Recognition of a Leishmaniinae leucine-rich repeat protein by a helical minibinder

The starting design is a 68-residue minibinder that lays its second and third helices against a helical surface of its target, a leucine-rich repeat protein from Leishmaniinae.

The target sequence, possibly one domain of the protein: MDPDQNISYEALLLRYVELQDAARDLISANPKHSLNVHDTYLRLCQTYGYPLNNHYTEYLTRYAKVQAAIATGSQQGMLNTVRRLDFLSTYVGKFMWIPIFVTLSDCVLLHSLSLSCQQLDSDLVLLLTQSLSPLVQLASLDVSGNPIGCIGVQALIRLVQSSPTLTQCNIYGAASIVPLTRRLDAVLARNREHTSPSAVASH

The starting binder sequence: DDDDDADDAALEDLARRARASGDFAATSYDLSYLLFLRPVRRFLKRRGSPFYPRVKRIFRRRLRRALQ

Folding the sequences together gives this model.
């Protein structure tokens, strides 16, 4: 039996909080923005015994190069290499998402994230939305093909409400209900209105 | 019980001051983190979870750091 399949939500939540706290300590130790998100991920995985996800590690390697380029003022051609992250065709165990989610909060250049068909349940989506809340440039989120349920969709609605740049959120296959889907569509539409001048004076 | 109420009041005061001042990446990160930890702490307490004391300790440590 896969040990990750037996994790209670409470145990998953404690680990998320512990890793967040550890990541915050690393940020506090590096106040001049020299914090390398790649190094943070490596240290968390080493300390807590997680295998590294190769696809995410490759992304963070590019992210670290972009961070270095920004420090030297030569970032223009490299920024596009870290705007998108797609976990298509990869498998990540439920517990192994924790260090990925925690460090995603520091990937502030991210514009588009796809976690399609990653076996995300409502528990993981609650943690995901907490991790994405600081990403002020995030515009597109794809969680399609995941059984996230009504609780997961409600968490996404709250994320969209607090994230004015987030204008696309794909939940196809969410195992939810139509009223929640309509609410999500409405909050996404409101964000789109903020990016378009639409004020025509009327009486 | 009373500890949690006092801690929650301190967090609300911190949030009010942060809203008024418009300050800062480090302060904003700690505030966002604390605002997440509060419902987590409450949930674990309500459930009688053995993990409640550990989360409470993390919450209080971060709250005190943010209030300094």
């Amino acid at each position: 039996m896969d040990p990750d399949q037996n994790i209670s939500y409470e145990a998953l939540l404690l680990r998320y909080v512990e890793l967040q706290d550890a990541a915050r300590d690393l940020i506090s130790a590096n106040p001049k923005h020299s914090l390398n998100v790649h190094d943070t991920y490596l240290r968390l995985c080493q300390t807590y015994g997680y295998p590294l996800n190769n696809h995410y590690t490759e992304y963070l390697t590019r992210y670290a190069k972009v961070q270095a380029a920004i420090a030297t003022g030569s970032q223009q051609g490299m920024l596009n290499t870290v705007r998108r992250l797609d976990f298509l065709s990869t498998y990540v165990g439920k517990f192994m998402w924790i260090p990925i989610f925690v460090t995603l909060s520091d990937c502030v250049l991210l514009h588009s994230l796809s976690l399609s068909c990653q076996q995300l349940d409502s528990d993981l989506v609650l943690l995901l939305t907490q991790s994405l809340s600081p990403l002020v440039q995030l515009a597109s989120l794809d969680v399609s093909g995941n059984p996230i349920g009504c609780i997961g969709v409600q968490a996404l609605i709250r994320l969209v409400q607090s994230s004015p740049t987030l204008t696309q959120c794909n939940i196809y296959g969410a195992a939810s209900i139509v009223p929640l889907t309509r609410r999500l569509d409405a909050v996404l539409a409101r964000n789109r209105e903020h990016t378009s001048p639409s004020a025509v004076a009327s009486h | 019980d009373d500890d949690d109420d006092a801690d929650d009041a301190a967090l609300e005061d911190l949030a009010r001051r942060a809203r008024a001042s418009g300050d800062f990446a480090a302060t904003s990160y700690d505030l966002s983190y604390l605002l997440f930890l509060r419902p987590v702490r409450r949930f674990l307490k309500r459930r009688g979870s053995p993990f409640y004391p550990r989360v409470k300790r993390i919450f209080r440590r971060r709250l005190r750091r943010a209030l300094q």

Nothing here has been measured; every structure and every effect on binding is a computed prediction.

Most of the site lies along one target helix. Binder residues F36, L37, V40, F43 and F51 cover a largely nonpolar strip formed by target Y9, L13, L14, Y16 and V17. Farther along, binder Y29 and Y33 rest against target R24, Q20 and D21, while binder R54, R61, R62 and R65 face the acidic target residues E18, D21 and D25. Each round mutates the parent sequence, meaning the best binder so far, and is judged against it.

Round 1 introduces S32->N and R54->V, and the variant underperforms the parent sequence in predicted binding. On helix 3, binder R54 lies against target L14 and forms a salt bridge with target E18. Valine keeps the nonpolar contact but has no charge to offer. On helix 2, N32 gives up the serine's faint contact with target Q130 and S133. The lost salt bridge seems the likelier cost, and neither mutation is kept.

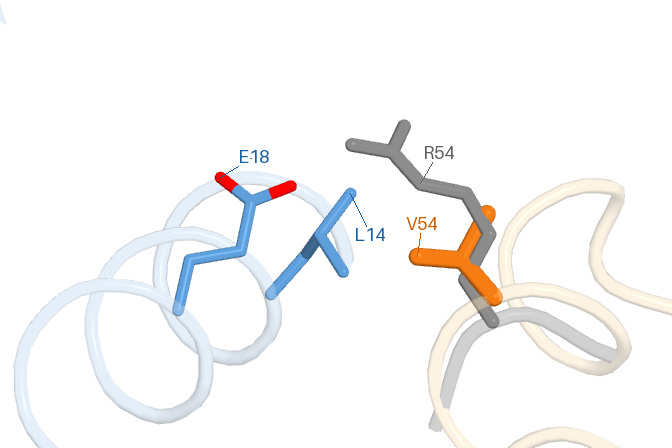
R54->V beside target L14 and E18, with the old side chain gray, the new one orange and the target's residues blue. Each close-up shows one of several predicted models, with close polar atoms joined by dashes; only those that persist from model to model count as bonds in the text.

In round 2, R54->W together with V55->I disfavors modelled binding. The tryptophan spreads over target L14, V17 and E18, and I55 settles against target V17, where valine only grazes target L14. However, the salt bridge disappears, binder F51 leaves target E10 and A11, and binder I58 leaves target V17. The added bulk appears to displace existing packing, and the parent sequence stands.

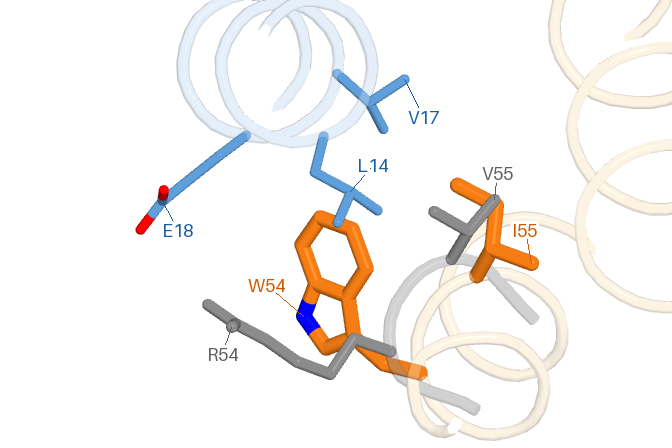
R54->W and V55->I with target L14, V17 and E18.

Once S49->N and R62->G are introduced in round 3, the predicted interaction weakens. In the binder's loop, a hydrogen bond from S49 to target E10 dwindles to a glancing contact. On helix 3, R62 pairs with target D21 and D25, bonds to the D21 backbone and leans on target R24, all of which glycine forfeits. Binder R65 picks up a salt bridge to target D21, apparently too little compensation. Both mutations are dropped.

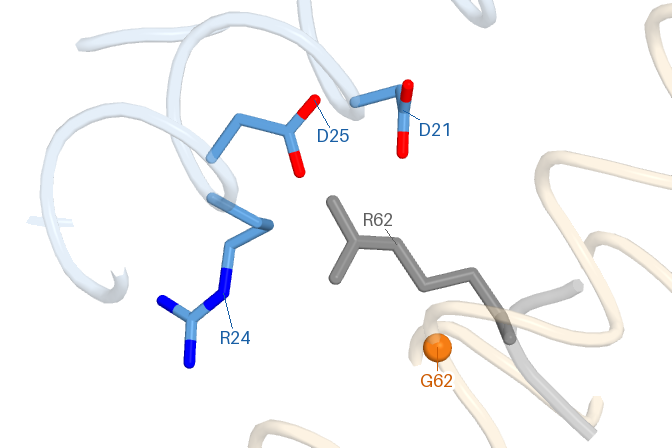
R62->G with target D21, R24 and D25.

The Y29->S and Y33->W variant of round 4 shows improved binding in the prediction. On helix 2, the packing of Y29 against target R24 gives way to hydrogen bonds from the serine's side chain and backbone. W33 covers target V17, Q20 and R24, whereas tyrosine contacts target Q20 and D21 and bonds to the D21 backbone. A small residue one turn from a broad indole may be a complementary arrangement, although their contributions cannot be separated. This variant becomes the parent sequence.

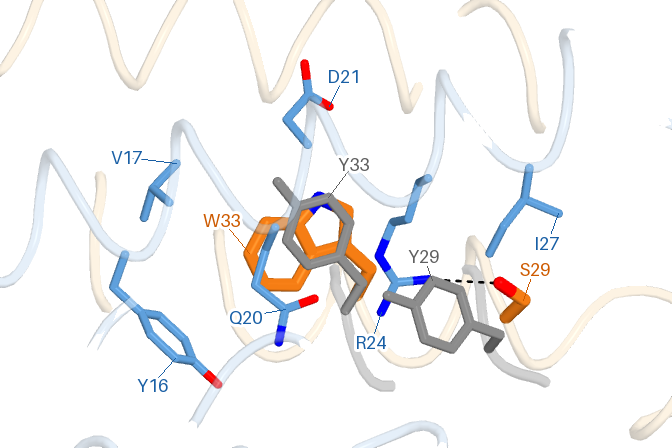
Y33->W and Y29->S among target Y16, V17, Q20, D21 and R24.

Round 5 brings F36->S and R47->H, and computed binding falls far below that of the parent sequence. In the parent's helix 2, F36 sits against target Y16 and Q130, and R47 forms a salt bridge with target E10. Serine removes the aromatic surface, and histidine is shorter than arginine and mostly uncharged. Either could matter, but the variant has no reliably predicted placement from which to read new contacts. It is set aside.

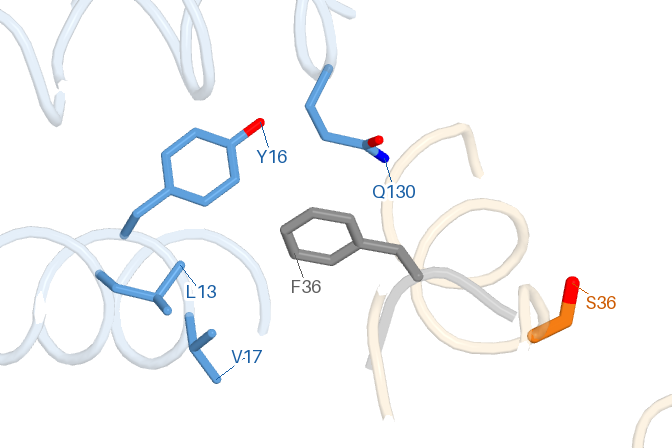
F36->S, overlaid on the parent's pose, with target L13, Y16, V17 and Q130.

In round 6, the pairing of F51->Q and R54->I strongly disfavors predicted binding. Binder F51 covers target E10, A11 and L14, while R54 shares L14 and pairs with target E18. The mutations make the first position polar and the second uncharged, plausibly mismatching both. How the variant would sit is uncertain, and the parent sequence is retained.

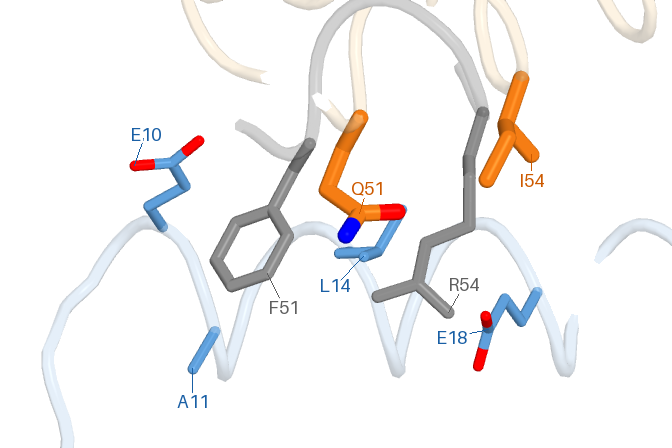
F51->Q and R54->I with target E10, A11, L14 and E18.

With I58->W and R65->Y in round 7, the modelled interaction weakens sharply. On helix 3, I58 fits against target V17, E18 and D21, and R65 in this parent hydrogen-bonds to target S28. Tryptophan may be too large for the isoleucine's place, and tyrosine lacks arginine's charge and flexibility. No dependable bound structure emerges to check either idea, and neither mutation survives.

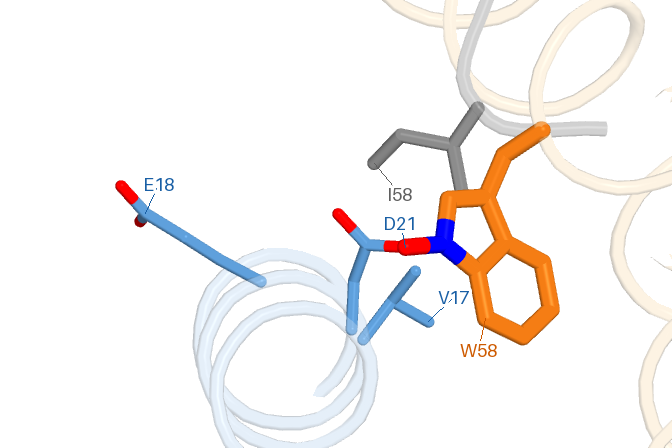
I58->W with target V17, E18 and D21.

The F43->L and S49->E variant of round 8 shows greatly reduced predicted binding. Binder F43 lies on target Y9 and L13, and leucine offers them less surface. Binder S49 just brushes target E10 here, so a glutamate could bring like charges together. Both explanations rest on the parent's structure, since the variant cannot be placed with confidence. It is discarded.

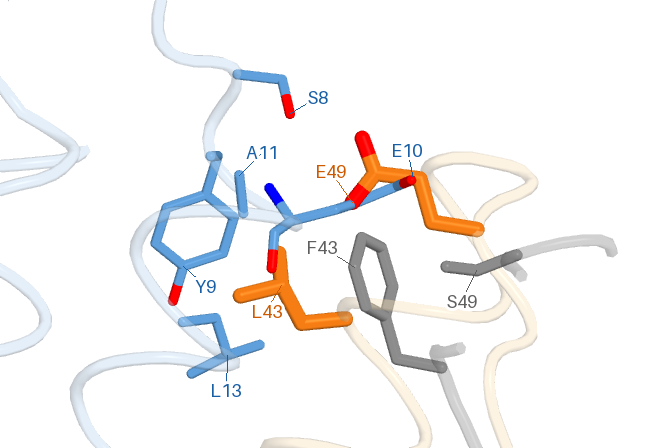
F43->L and S49->E, overlaid on the parent's pose, with target Y9, E10 and L13.

Round 9 combines F51->Y with R62->K, and the variant trails the parent sequence in computed binding. Y51 preserves the ring's contacts with target E10, A11 and L14. K62 still pairs with target D21 but loses the bond to its backbone and the salt bridge to target D25, while binder S29 and W33 loosen their hold on target R24. Lysine's compact ammonium group probably cannot span the acids as arginine's broad guanidinium does. The parent sequence is unchanged.

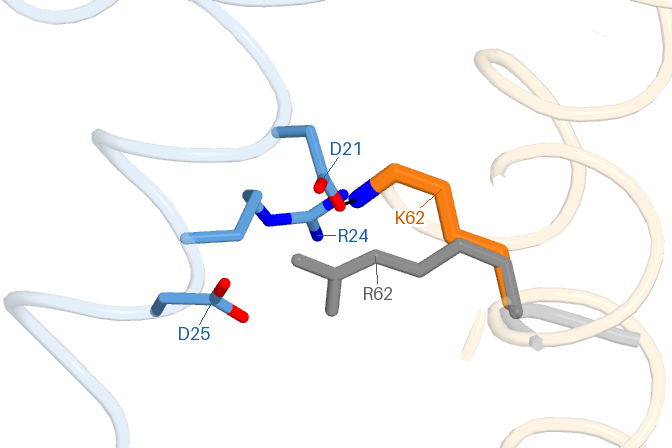
R62->K with target D21, R24 and D25.

In round 10, W33->Y combined with R54->N is predicted to disfavor binding heavily. Tyrosine retains target Q20 and R24 but no longer covers target V17. The short, neutral N54 merely skims target L14 and E18, and binder S29 loses its backbone bond to target R24. Thinning the contacts of both helices at once may account for the size of the drop. The pair is not carried forward.

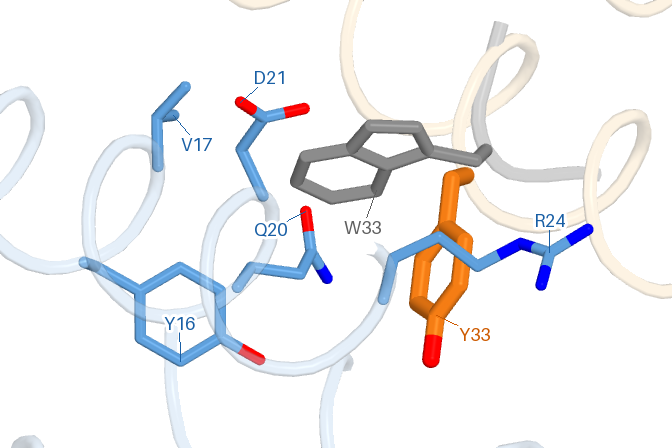
W33->Y with target Y16, V17, Q20, D21 and R24.

Once L35->F and F51->Y are introduced in round 11, the computed interaction strengthens. Position 35 on helix 2 makes no lasting contact with the target as either residue, and Y51 covers target E10, A11 and L14 just as phenylalanine does. The contacts do not explain the gain. The result does suggest that R62->K is the more likely liability in round 9. Both F35 and Y51 enter the parent sequence.

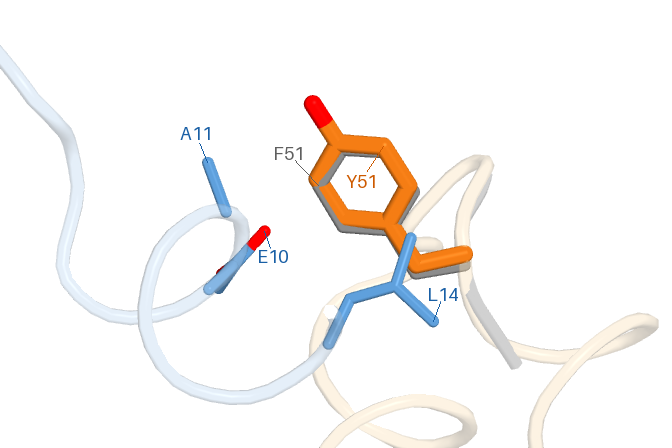
F51->Y with target E10, A11 and L14.

Round 12 makes W33->H and R61->N, and predicted binding falls short of the parent sequence. Histidine hydrogen-bonds to target Q20 and D21 and stays against target R24, but its smaller ring gives up target V17. On helix 3, N61 loses the arginine's salt bridges to target D21 and D25. Hydrogen bonding seemingly does not repay the combined loss of nonpolar cover and charge pairing, and the mutations are left behind.

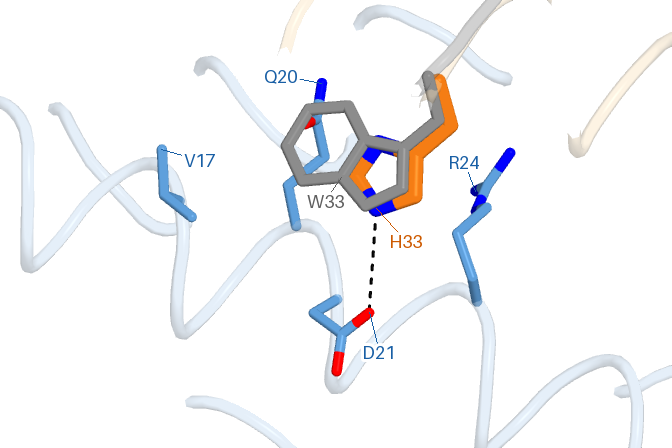
W33->H with target V17, Q20, D21 and R24.

In round 13, R47->N alongside R62->Y disfavors modelled binding. N47 reduces the salt bridge with target E10 to a hydrogen bond. Y62 bonds to target D21 and rests on target R24, but cannot form ion pairs with target D21 and D25. Although binder D30 gains a salt bridge to target R24, neutral donors appear to be poor substitutes for arginine opposite these acids. The parent sequence stays.

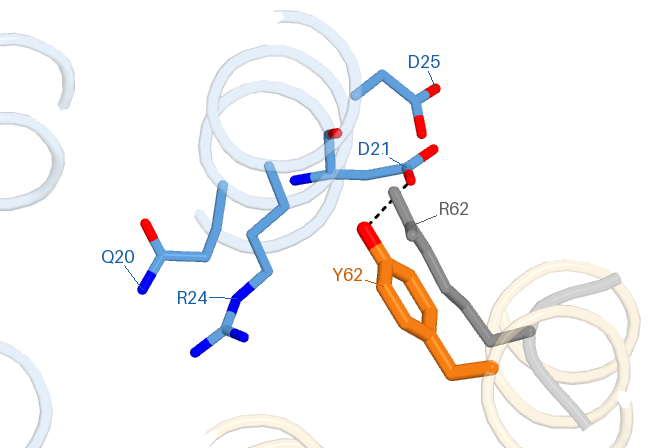
R62->Y with target Q20, D21, R24 and D25.

When L44->K and R54->M are made in round 14, the predicted interaction becomes much weaker. On helix 2, L44 lies against target E10, so lysine might seem a natural partner, yet it also puts a charge beside the nonpolar strip. Methionine can mimic the arginine stem on target L14 but not its pairing with target E18. With no trustworthy model of the complex, the cause remains open, and the variant is rejected.

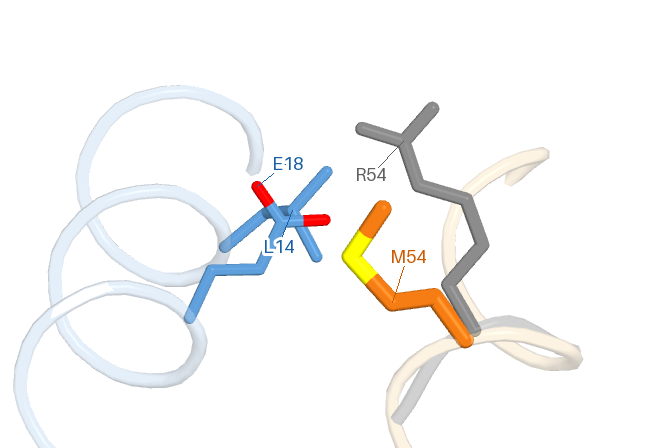
R54->M, overlaid on the parent's pose, with target L14 and E18.

The D30->E and V40->A variant of round 15 shows improved computed binding. On helix 2, D30 has no stable target partner, whereas glutamate, one methylene longer, forms a salt bridge with target R24. A40 still touches target L13, which binder F36 and L44 now also reach, and binder W33 gains target Y16. The smaller residue may let the helix settle closer. Binder W33 releases target D21 and S29 loses its backbone bond to target R24, evidently affordable costs. The mutations pass into the parent sequence together, with neither credited alone.

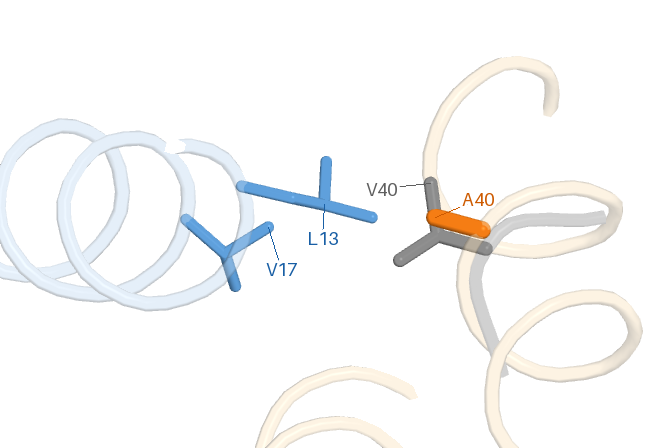
V40->A with target L13 and V17.

Round 16 tests S21->G and F43->Y, and the variant's predicted binding parallels that of the parent sequence. Binder position 21, on helix 1, has no persistent target contact before or after. Y43 meets target Y9 as phenylalanine does, so the added hydroxyl seems to matter little. The parent sequence is kept.

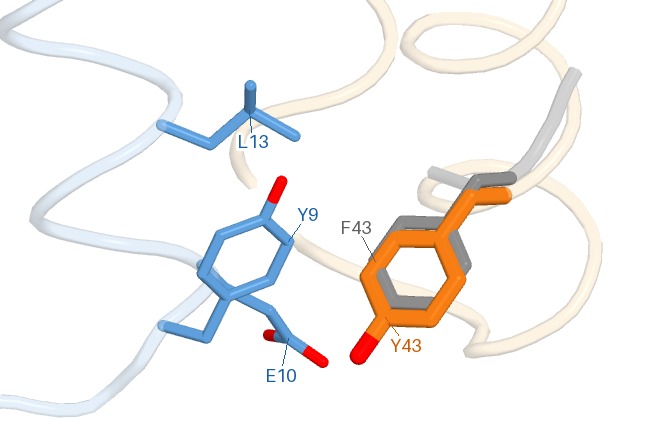
F43->Y with target Y9, E10 and L13.

The best design is that of round 15, carrying Y29->S, D30->E, Y33->W, L35->F, V40->A and F51->Y. It is predicted to bind far better than the starting design, with a confidently modelled interface.

Its sequence: DDDDDADDAALEDLARRARASGDFAATSSELSWLFFLRPARRFLKRRGSPYYPRVKRIFRRRLRRALQ

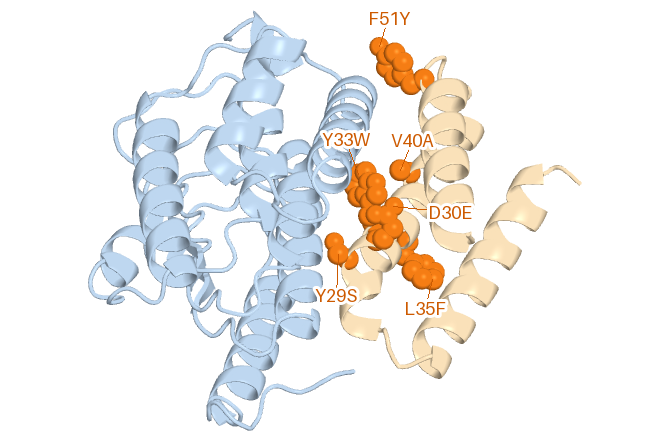
The whole final complex, with the target pale blue, the binder pale orange and the side chains that differ from the start as orange spheres.

The predictions favor a binder that follows the chemistry of the target helix, although paired mutations make each single preference an inference. Against the target's nonpolar strip from Y9 to V17, they favor aromatic rings at binder positions 33, 36, 43 and 51, with tryptophan at 33 reaching target V17 and either phenylalanine or tyrosine acceptable at 43 and 51. Aliphatic binder residues L37, A40, L44 and I58 fill the spaces between. Target R24 is well met by binder S29 and E30, a small hydrogen-bonding residue beside an acid long enough to reach it.

Opposite the target's acids, the predictions favor arginine: binder R47 for target E10, R54 for target E18, and R61, R62 and R65 for the target's D21 and D25 patch. Every variant that replaces one of these arginines is predicted to bind less well, even when the replacement is lysine. The other changes to avoid are polar residues in place of the rings at binder positions 36 and 51, tryptophan's bulk at 54 or 58, and, more tentatively, leucine at 43, lysine at 44 or an acid at 49 facing target E10.